Scientist: The target is dCTP deaminase from a Planctomycetota bacterium, possibly just one domain of it: MILSKEQILEELESGRLLIDPFDPSLVGAASVDLTVSRYFRRLSLHGGPIDVRQEADYRDYSELVEVAEDGCIEVNPRETILGITREQVGLPDNLCGWFEGRSRFARLGLLVHISAGFMQPGTRNNQVLEISNMAPRPLRLFPGTPLCQFIFQRTAGNTRHQGRYTRQTIDDFRGTSAGPAKT

The starting nanobody, numbered sequentially along its chain, is: QVQLVESGGGLVQAGGSLRLSCAVSGRDLSNYSMGWFRQAPGKEREFVATIGWLLGKTLYADSVKGRFTISRDTAKNMVFLQMNSLKIEDTALYYCAVLRPLTSYGQSSPEAYEYWGQGTQVTVSS

Structure prediction before any mutation:
């Protein structure tokens, strides 16, 4: 079952669910809006083909772009960039999550994920967004904008995921494949 | 740093009332439940009550139901425990605590709580 607002708030205050930072005004009827941080990565245009293998790391094929809090980043038509949410989301063993765009921004031609919108139980991370501009005009993104919504669903039974990005932070996103950036 | 400061303890006659307060500083509590626990000499720390920060839902130990009321002031980051009809058995050191996020423990378990105050003494005399 997908969690309604009251159930999301109950999971949060009981300590089973983490959203940090948490802004109650971002809770919708059955979702929570998540905000983009000031940290982005542009995909590299240089080099040969990228070998899509298990060990590939997106940080090796992209360059960090830090935007001032009152600044913006332009996403060109047909460009894909990476962003990361301000909020860390932590899921218990009986909840999974789904990313979706928000219709307000999707109708401008903005995608917030390519195909990896599912978050496994037991994951605790800041969410990396695969931001694509399908519009014929550049789109400007502003830090703090609630670009996406997150939907919580109960699993049948309990399970816990282990993987490379189950604990990814903003510092990991800012770093290299060798390690996180120093703060 | 997160700090919890309890106040309002003291000496009271059986049948009397006290109101405990707990102020939390150093962290936004918008996601966190808070609770009261107590410990009498020679005994284990015992759950008293908890209140959810977002919905205000409460849970009470059976031994205090109907006599104690937990409440919160979210604007001031404070939690209160109104203790009425006090009994000699209520004598204990009372602690407030902040729930640990992503805990597998229930809210009545001390292990579910991350931050604890130093406690305030409540002594009920006959």
């Amino acid at each position: 079952m997908i969690l309604s607002k009251e159930q999301i708030l109950e999971e949060l205050e009981s300590g089973r669910l983490l959203i940090d930072p948490f802004d109650p005004s971002l809770v919708g009827a059955a979702s929570v809006d998540l905000t983009v941080s000031r940290y982005f990565r542009r995909l590299s245009l240089h080099g040969g083909p990228i070998d899509v293998r298990q060990e590939a790391d997106y940080r090796d094929y992209s360059e960090l772009v830090e935007v001032a809090e009152d600044g913006c980043i332009e996403v060109n038509p047909r460009e894909t960039i990476l962003g990361i949410t301000r909020e860390q989301v932590g899921l218990p063993d009986n909840l999974c999550g789904w990313f979706e765009g928000r219709s307000r921004f999707a109708r401008l031609g903005l995608l917030v994920h390519i195909s990896a919108g599912f978050m496994q139980p037991g994951t605790r991370n800041n969410q990396v967004l695969e931001i694509s501009n399908m519009a014929p005009r550049p789109l400007r993104l502003f830090p703090g904008t609630p670009l996406c919504q997150f939907i919580f669903q109960r699993t049948a039974g309990n399970t816990r995921h282990q993987g490379r990005y189950t604990r990814q932070t903003i510092d990991d996103f800012r770093g290299t494949s060798a390690g996180p950036a120093k703060t | 740093q997160v700090q919890l400061v309890e106040s309002g303890g003291g000496l009271v006659q059986a049948g009397g009332s006290l109101r405990l307060s707990c102020a939390v500083s150093g962290r936004d509590l918008s996601n966190y439940s808070m609770g009261w626990f107590r410990q009498a000499p020679g005994k284990e720390r015992e759950f008293v009550a908890t209140i959810g920060w977002l919905l205000g839902k409460t849970l009470y130990a059976d031994s205090v139901k109907g006599r104690f009321t937990i409440s919160r002031d979210t604007a001031k980051n404070m939690v209160f425990l109104q203790m009425n009809s006090l009994k000699i058995e209520d004598t204990a050191l009372y602690y407030c605590a902040v729930l640990r996020p992503l805990t597998s423990y229930g809210q009545s378990s001390p292990e579910a709580y991350e931050y604890w105050g130093q406690g305030t003494q409540v002594t009920v005399s006959s």

Colleague: Every structure and every effect on binding here is a model's prediction, untested by experiment.

Scientist: What does L99Q, in the nanobody's CDR3, do in the first round?

Colleague: Its predicted effect is negative. Leu99 rests against the target's Ser14, at the end of a helix, and with glutamine the nanobody has no reliable placement. A flexible, polar side chain may be a poor substitute for that nonpolar contact.

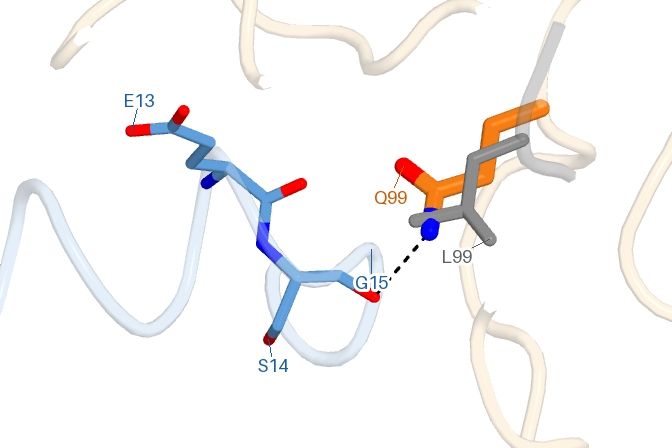
L99Q is shown near target Glu13, Ser14 and Gly15, with the old side chain gray, the new one orange and target residues blue. Dashes in these pictures mark polar contacts in a single prediction; the text follows the consensus of the predictions, so the two can differ.

Scientist: And P101L, in the same loop?

Colleague: That is also predicted to be negative. Pro101 only grazes the target's Gly15 and Leu18, and the leucine variant has no convincing docked position. So slight a contact does little to explain the result.

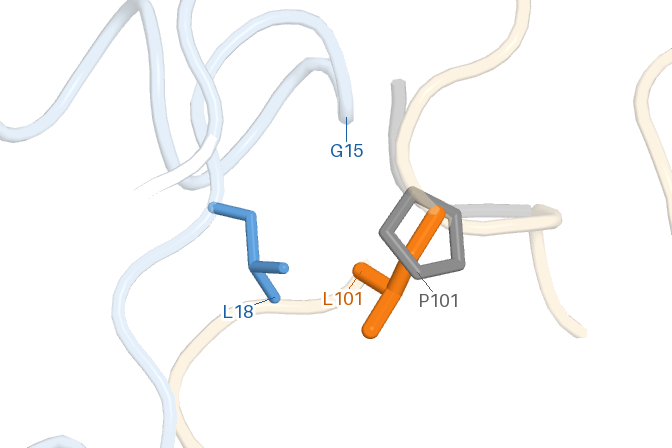
P101L is shown with target Gly15 and Leu18.

Scientist: What about S33Y+K57T, in CDR1 and CDR2?

Colleague: The pair has a negative predicted effect. Ser33 hydrogen-bonds to the backbone of target Glu13, while Lys57 forms salt bridges with target Glu6 and Glu10. The variant's placement is uncertain. Tyrosine might crowd the helix and threonine gives up the charge, but their effects can't be separated.

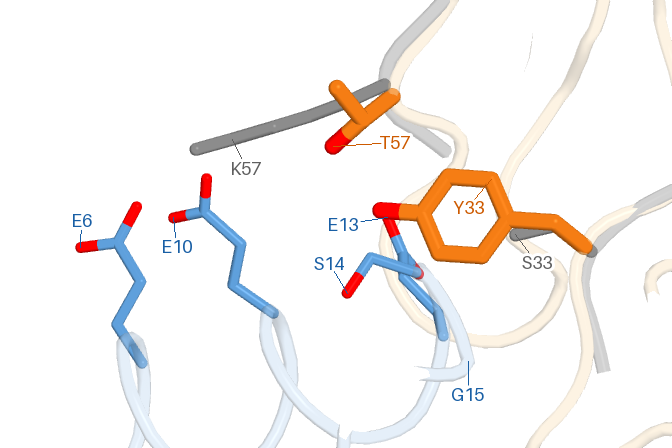
S33Y+K57T is overlaid on the earlier design's pose, near target Glu6, Glu10 and Glu13.

Scientist: How does L55H fare in CDR2?

Colleague: The prediction is negative. Leu55 lies against the target helix at Leu9, Glu10 and Glu13, and its backbone hydrogen-bonds to Glu13. With histidine, no dependable complex emerges. Even glutamates offer nonpolar carbon along their side chains, which leucine probably covers better than a polar ring does.

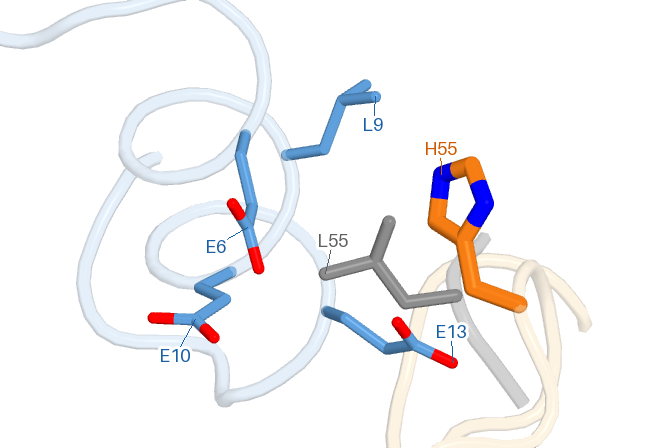
L55H is shown with target Glu6, Leu9, Glu10 and Glu13.

Scientist: What happens with P101R?

Colleague: The predicted effect is positive, making this the best design so far. Where proline hardly made contact, Arg101 lies against target Leu18 and forms a salt bridge with Asp20. Its length and charge plausibly suit a nonpolar residue with an acid nearby.

Other contacts shift too. The nanobody's Trp53 gains packing on target Leu12 and Glu13 and a hydrogen bond to the Leu12 backbone. Meanwhile, its Asn31 leaves Phe22, Ser33 loses its main-chain bond to Glu13, and Lys57 loses Glu6, so the cause may not be purely local.

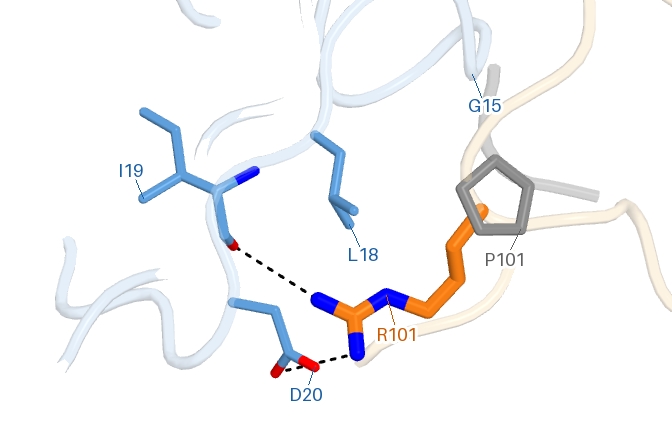
P101R is shown with target Gly15, Leu18, Ile19 and Asp20.

Scientist: With Arg101 in place, what does W53Y+Q107R do?

Colleague: Together they have a positive predicted effect and give the new best design so far. In CDR2, Trp53 touches target Leu12, Glu13 and Phe22, whereas the smaller Tyr53 concentrates on Glu13, packing against it and bonding to it through its own backbone. In CDR3, Arg107 touches target Ser14, as glutamine did.

The nanobody's Leu55 now reaches Glu6, Lys57 regains its salt bridge there, and Thr103 packs against Gly15. Arg101 loses its bridge to Asp20, and Leu102 leaves Gly90. The fit along the helix may be better, but neither mutation can be credited alone.

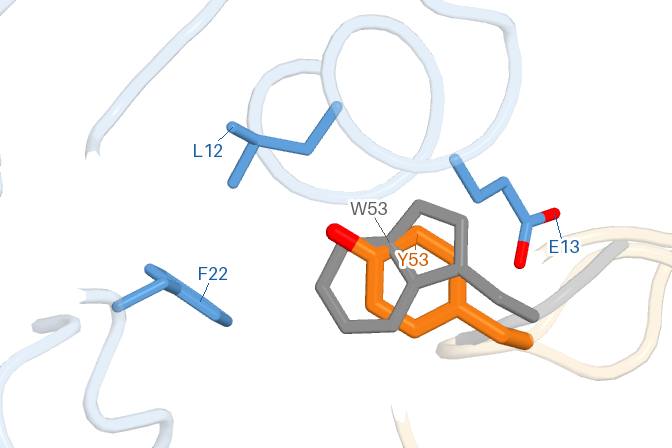
W53Y is shown with target Leu12, Glu13 and Phe22.

Scientist: And L55R+L99F on that background?

Colleague: The predicted effect is strongly negative. Leu55 covers the target helix from Glu6 to Glu13, and Leu99 meets Ser14; replacing both leaves no trustworthy pose. Arginine might seem suited to those glutamates, but either it or the bulkier phenylalanine could disrupt the packing.

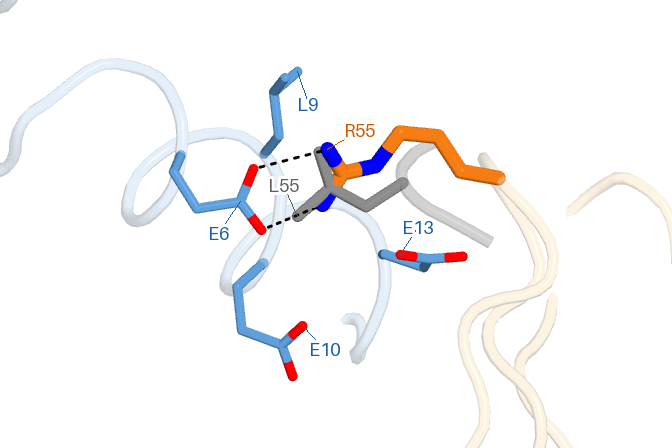
L55R is shown with target Glu6, Leu9, Glu10 and Glu13.

Scientist: What comes of Y53I+L54G in CDR2?

Colleague: Again, a large negative effect is predicted. Leu54 nestles among target Leu9, Leu12, Glu13 and Phe22, and both it and Tyr53 offer backbone hydrogen bonds to Glu13. The variant cannot be placed with confidence. Glycine removes a hydrophobic side chain and may loosen the loop, though the branched isoleucine could contribute too.

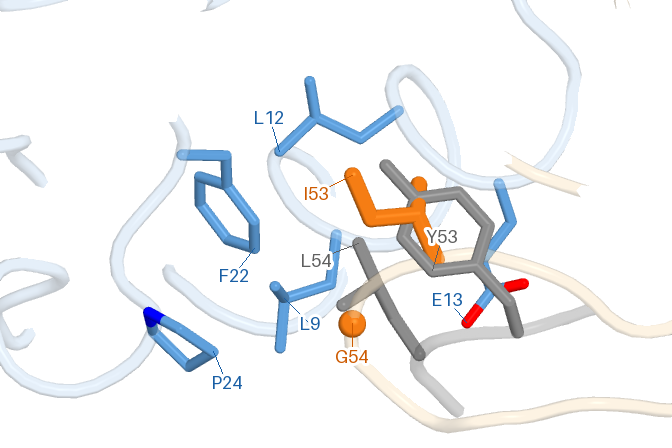
Y53I+L54G is shown with target Leu9, Leu12, Glu13 and Phe22.

Scientist: How about T103V in CDR3?

Colleague: It comes out strongly negative in the prediction. Yet valine keeps threonine's packing and backbone hydrogen bond with target Gly15, and the nanobody's Lys57 even adds packing against Glu10. The contacts don't explain this. Valine has a methyl in place of threonine's hydroxyl, which might matter for loop shape or solvation.

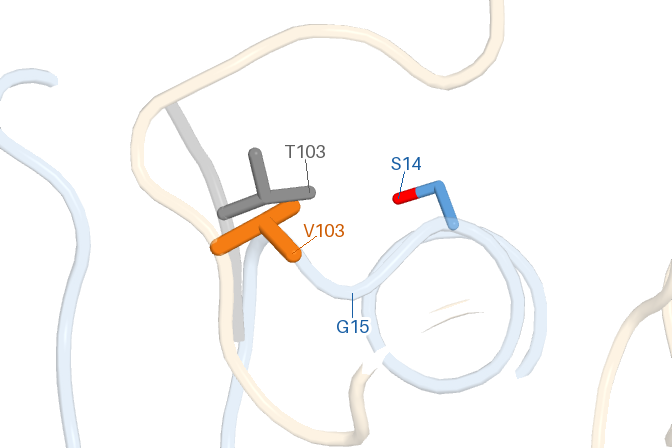
T103V is shown with target Ser14 and Gly15.

Scientist: What does L55S do?

Colleague: Its predicted effect is large and negative. Serine is too short to reproduce leucine's coverage of target Glu6, Leu9, Glu10 and Glu13, and the docking becomes uncertain. Together with the histidine result, this suggests that position 55 needs nonpolar bulk.

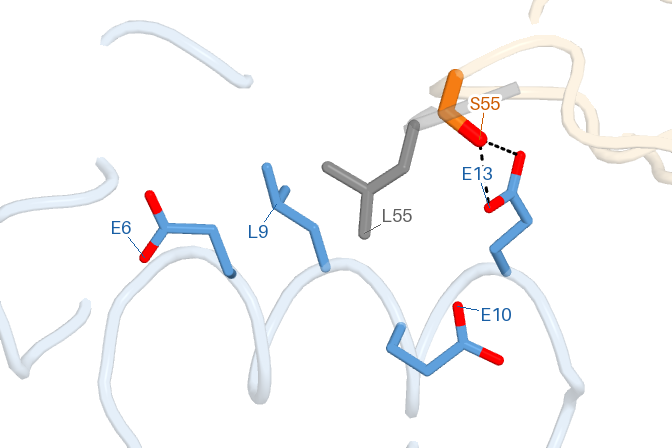
L55S is shown with target Glu6, Leu9, Glu10 and Glu13.

Scientist: And the round with G52D+L99M?

Colleague: The prediction is strongly negative here as well. The nanobody's Gly52, in CDR2, just brushes target Glu13, and Leu99 sits against Ser14. No reliable arrangement is found for the variant. Aspartate would add bulk and negative charge beside a glutamate, but methionine's share of the effect is unknown.

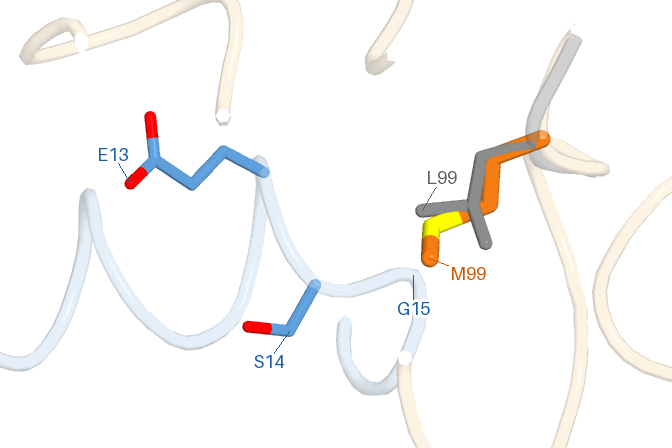
L99M is overlaid on the earlier design's pose, near target Glu13, Ser14 and Gly15.

Scientist: What about L102Y in CDR3?

Colleague: A positive effect is predicted, and this becomes the best design so far. Leu102 touches target Leu18 and Arg124. Tyrosine keeps those contacts, extends to Arg16, Leu17 and Gly90, and hydrogen-bonds to the backbone of Leu91. The broad ring seems to fill this patch of loop and strands more completely.

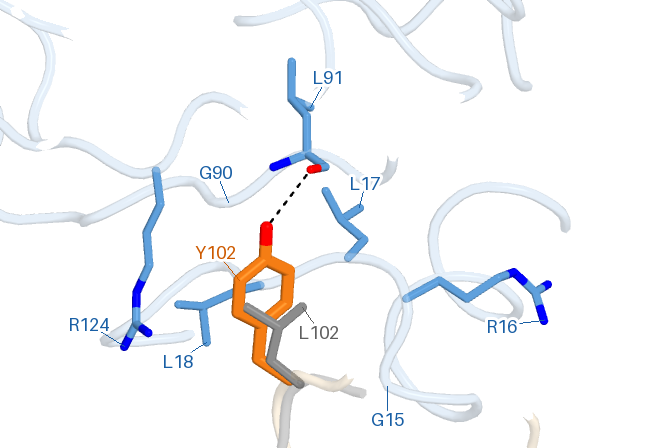
L102Y is shown with target Arg16, Leu17, Leu18, Gly90, Leu91 and Arg124.

Scientist: Carrying Tyr102 forward, how does L99Y fare?

Colleague: Its predicted effect is negative. Tyr99 keeps leucine's contact with target Ser14 and adds a hydrogen bond to its backbone. However, the nanobody's Arg107 trades Ser14 for a salt bridge with Glu13, and Leu55 loses Glu6. The ring may displace its neighbours at a cost the new polar contacts don't repay.

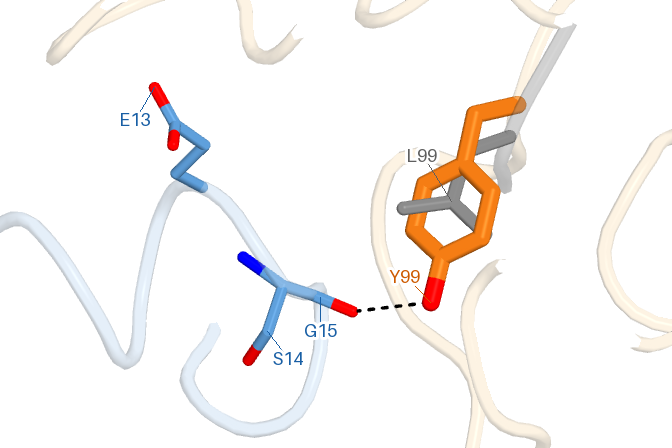
L99Y is shown with target Glu13, Ser14 and Gly15.

Scientist: What is the result of S33F+Y53W?

Colleague: For this pair the predicted effect is strongly negative. Ser33 and Tyr53 both engage target Glu13, and the variant has no credible pose. Earlier designs accommodate Trp53, so I suspect Phe33, which adds bulk and removes a hydroxyl, but this round doesn't isolate it.

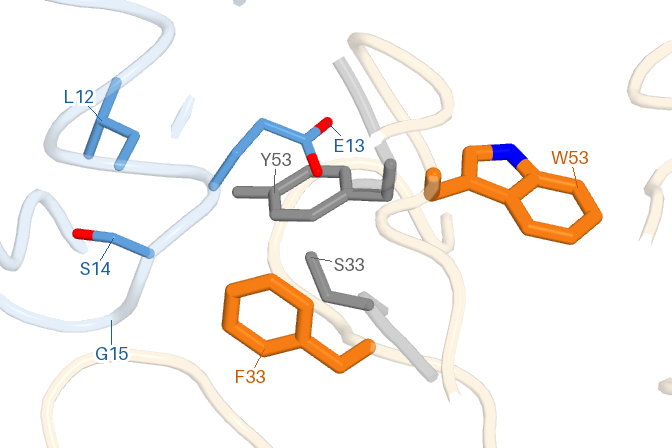
S33F+Y53W is shown with target Leu12, Glu13, Ser14 and Gly15.

Scientist: And Y102F?

Colleague: The predicted effect is about neutral, so Tyr102 stays. Phenylalanine covers the same target patch and packs against Leu91 instead of hydrogen-bonding to it. That suggests the ring provides most of the benefit and the hydroxyl is dispensable.

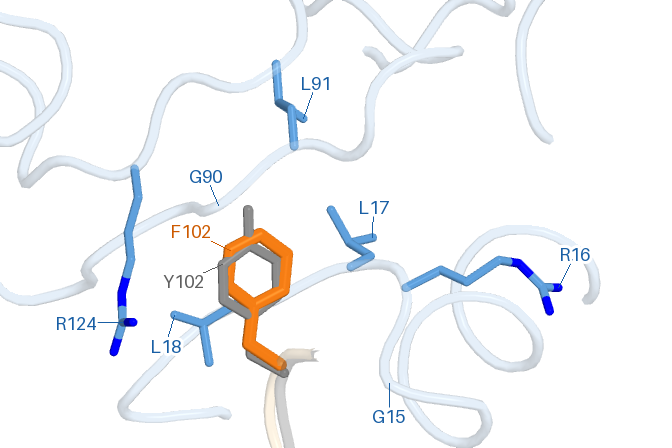
Y102F is shown with target Arg16, Leu17, Leu18, Gly90, Leu91 and Arg124.

Scientist: What does R107G do?

Colleague: The effect is predicted to be negative. Arg107 leans on target Ser14, whereas glycine keeps no stable contact with the target. Lost packing or a more flexible CDR3 could be responsible; this doesn't show that the charge matters.

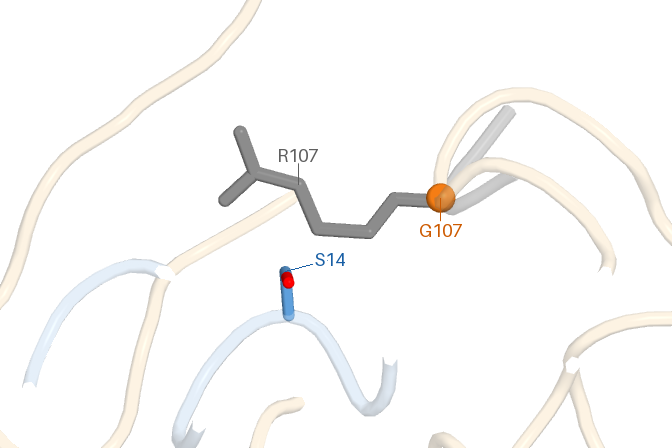
R107G is shown with target Ser14.

Scientist: Which design is best overall?

Colleague: The one carrying W53Y+P101R+L102Y+Q107R. It is predicted to be far better than the start, with a confidently modelled interface.

Its sequence is: QVQLVESGGGLVQAGGSLRLSCAVSGRDLSNYSMGWFRQAPGKEREFVATIGYLLGKTLYADSVKGRFTISRDTAKNMVFLQMNSLKIEDTALYYCAVLRRYTSYGRSSPEAYEYWGQGTQVTVSS

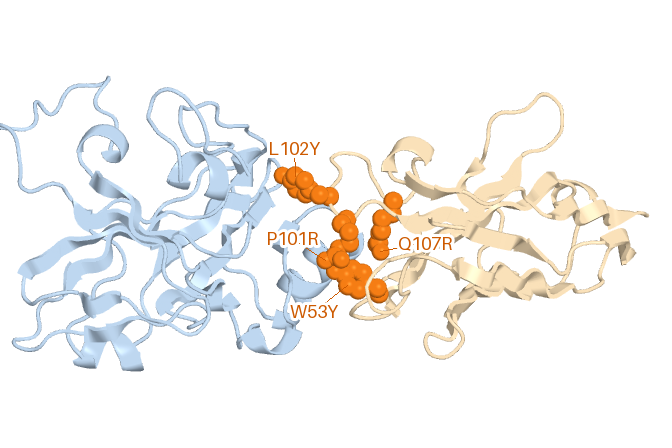
The final complex is shown with the target pale blue, the nanobody pale orange and the mutated side chains as orange spheres.

Scientist: So what does this target want from a binder?

Colleague: The predictions favor a close fit along the target helix from Glu6 to Ser14. Target Glu13 is central, accepting hydrogen bonds from the nanobody's backbone at positions 53 to 56, while its own backbone bonds to Ser33. The favored design has nonpolar leucines at 54 and 55, and a positive Lys57 facing target Glu6 and Glu10.

In CDR3, the predictions favor Leu99 and a substantial side chain at 107 against target Ser14, Thr103 against Gly15, and an aromatic ring at 102 between target Leu18, Gly90 and Arg124. Arg101 is favored although its salt bridge doesn't persist, and Tyr53 and Arg107 are supported as a pair.

They argue against polar replacements at 55, glutamine or tyrosine at 99, leucine at 101, valine at 103 and glycine at 107. Large rings at 33, an acid at 52 and glycine at 54 also look risky, though each appears only alongside another mutation.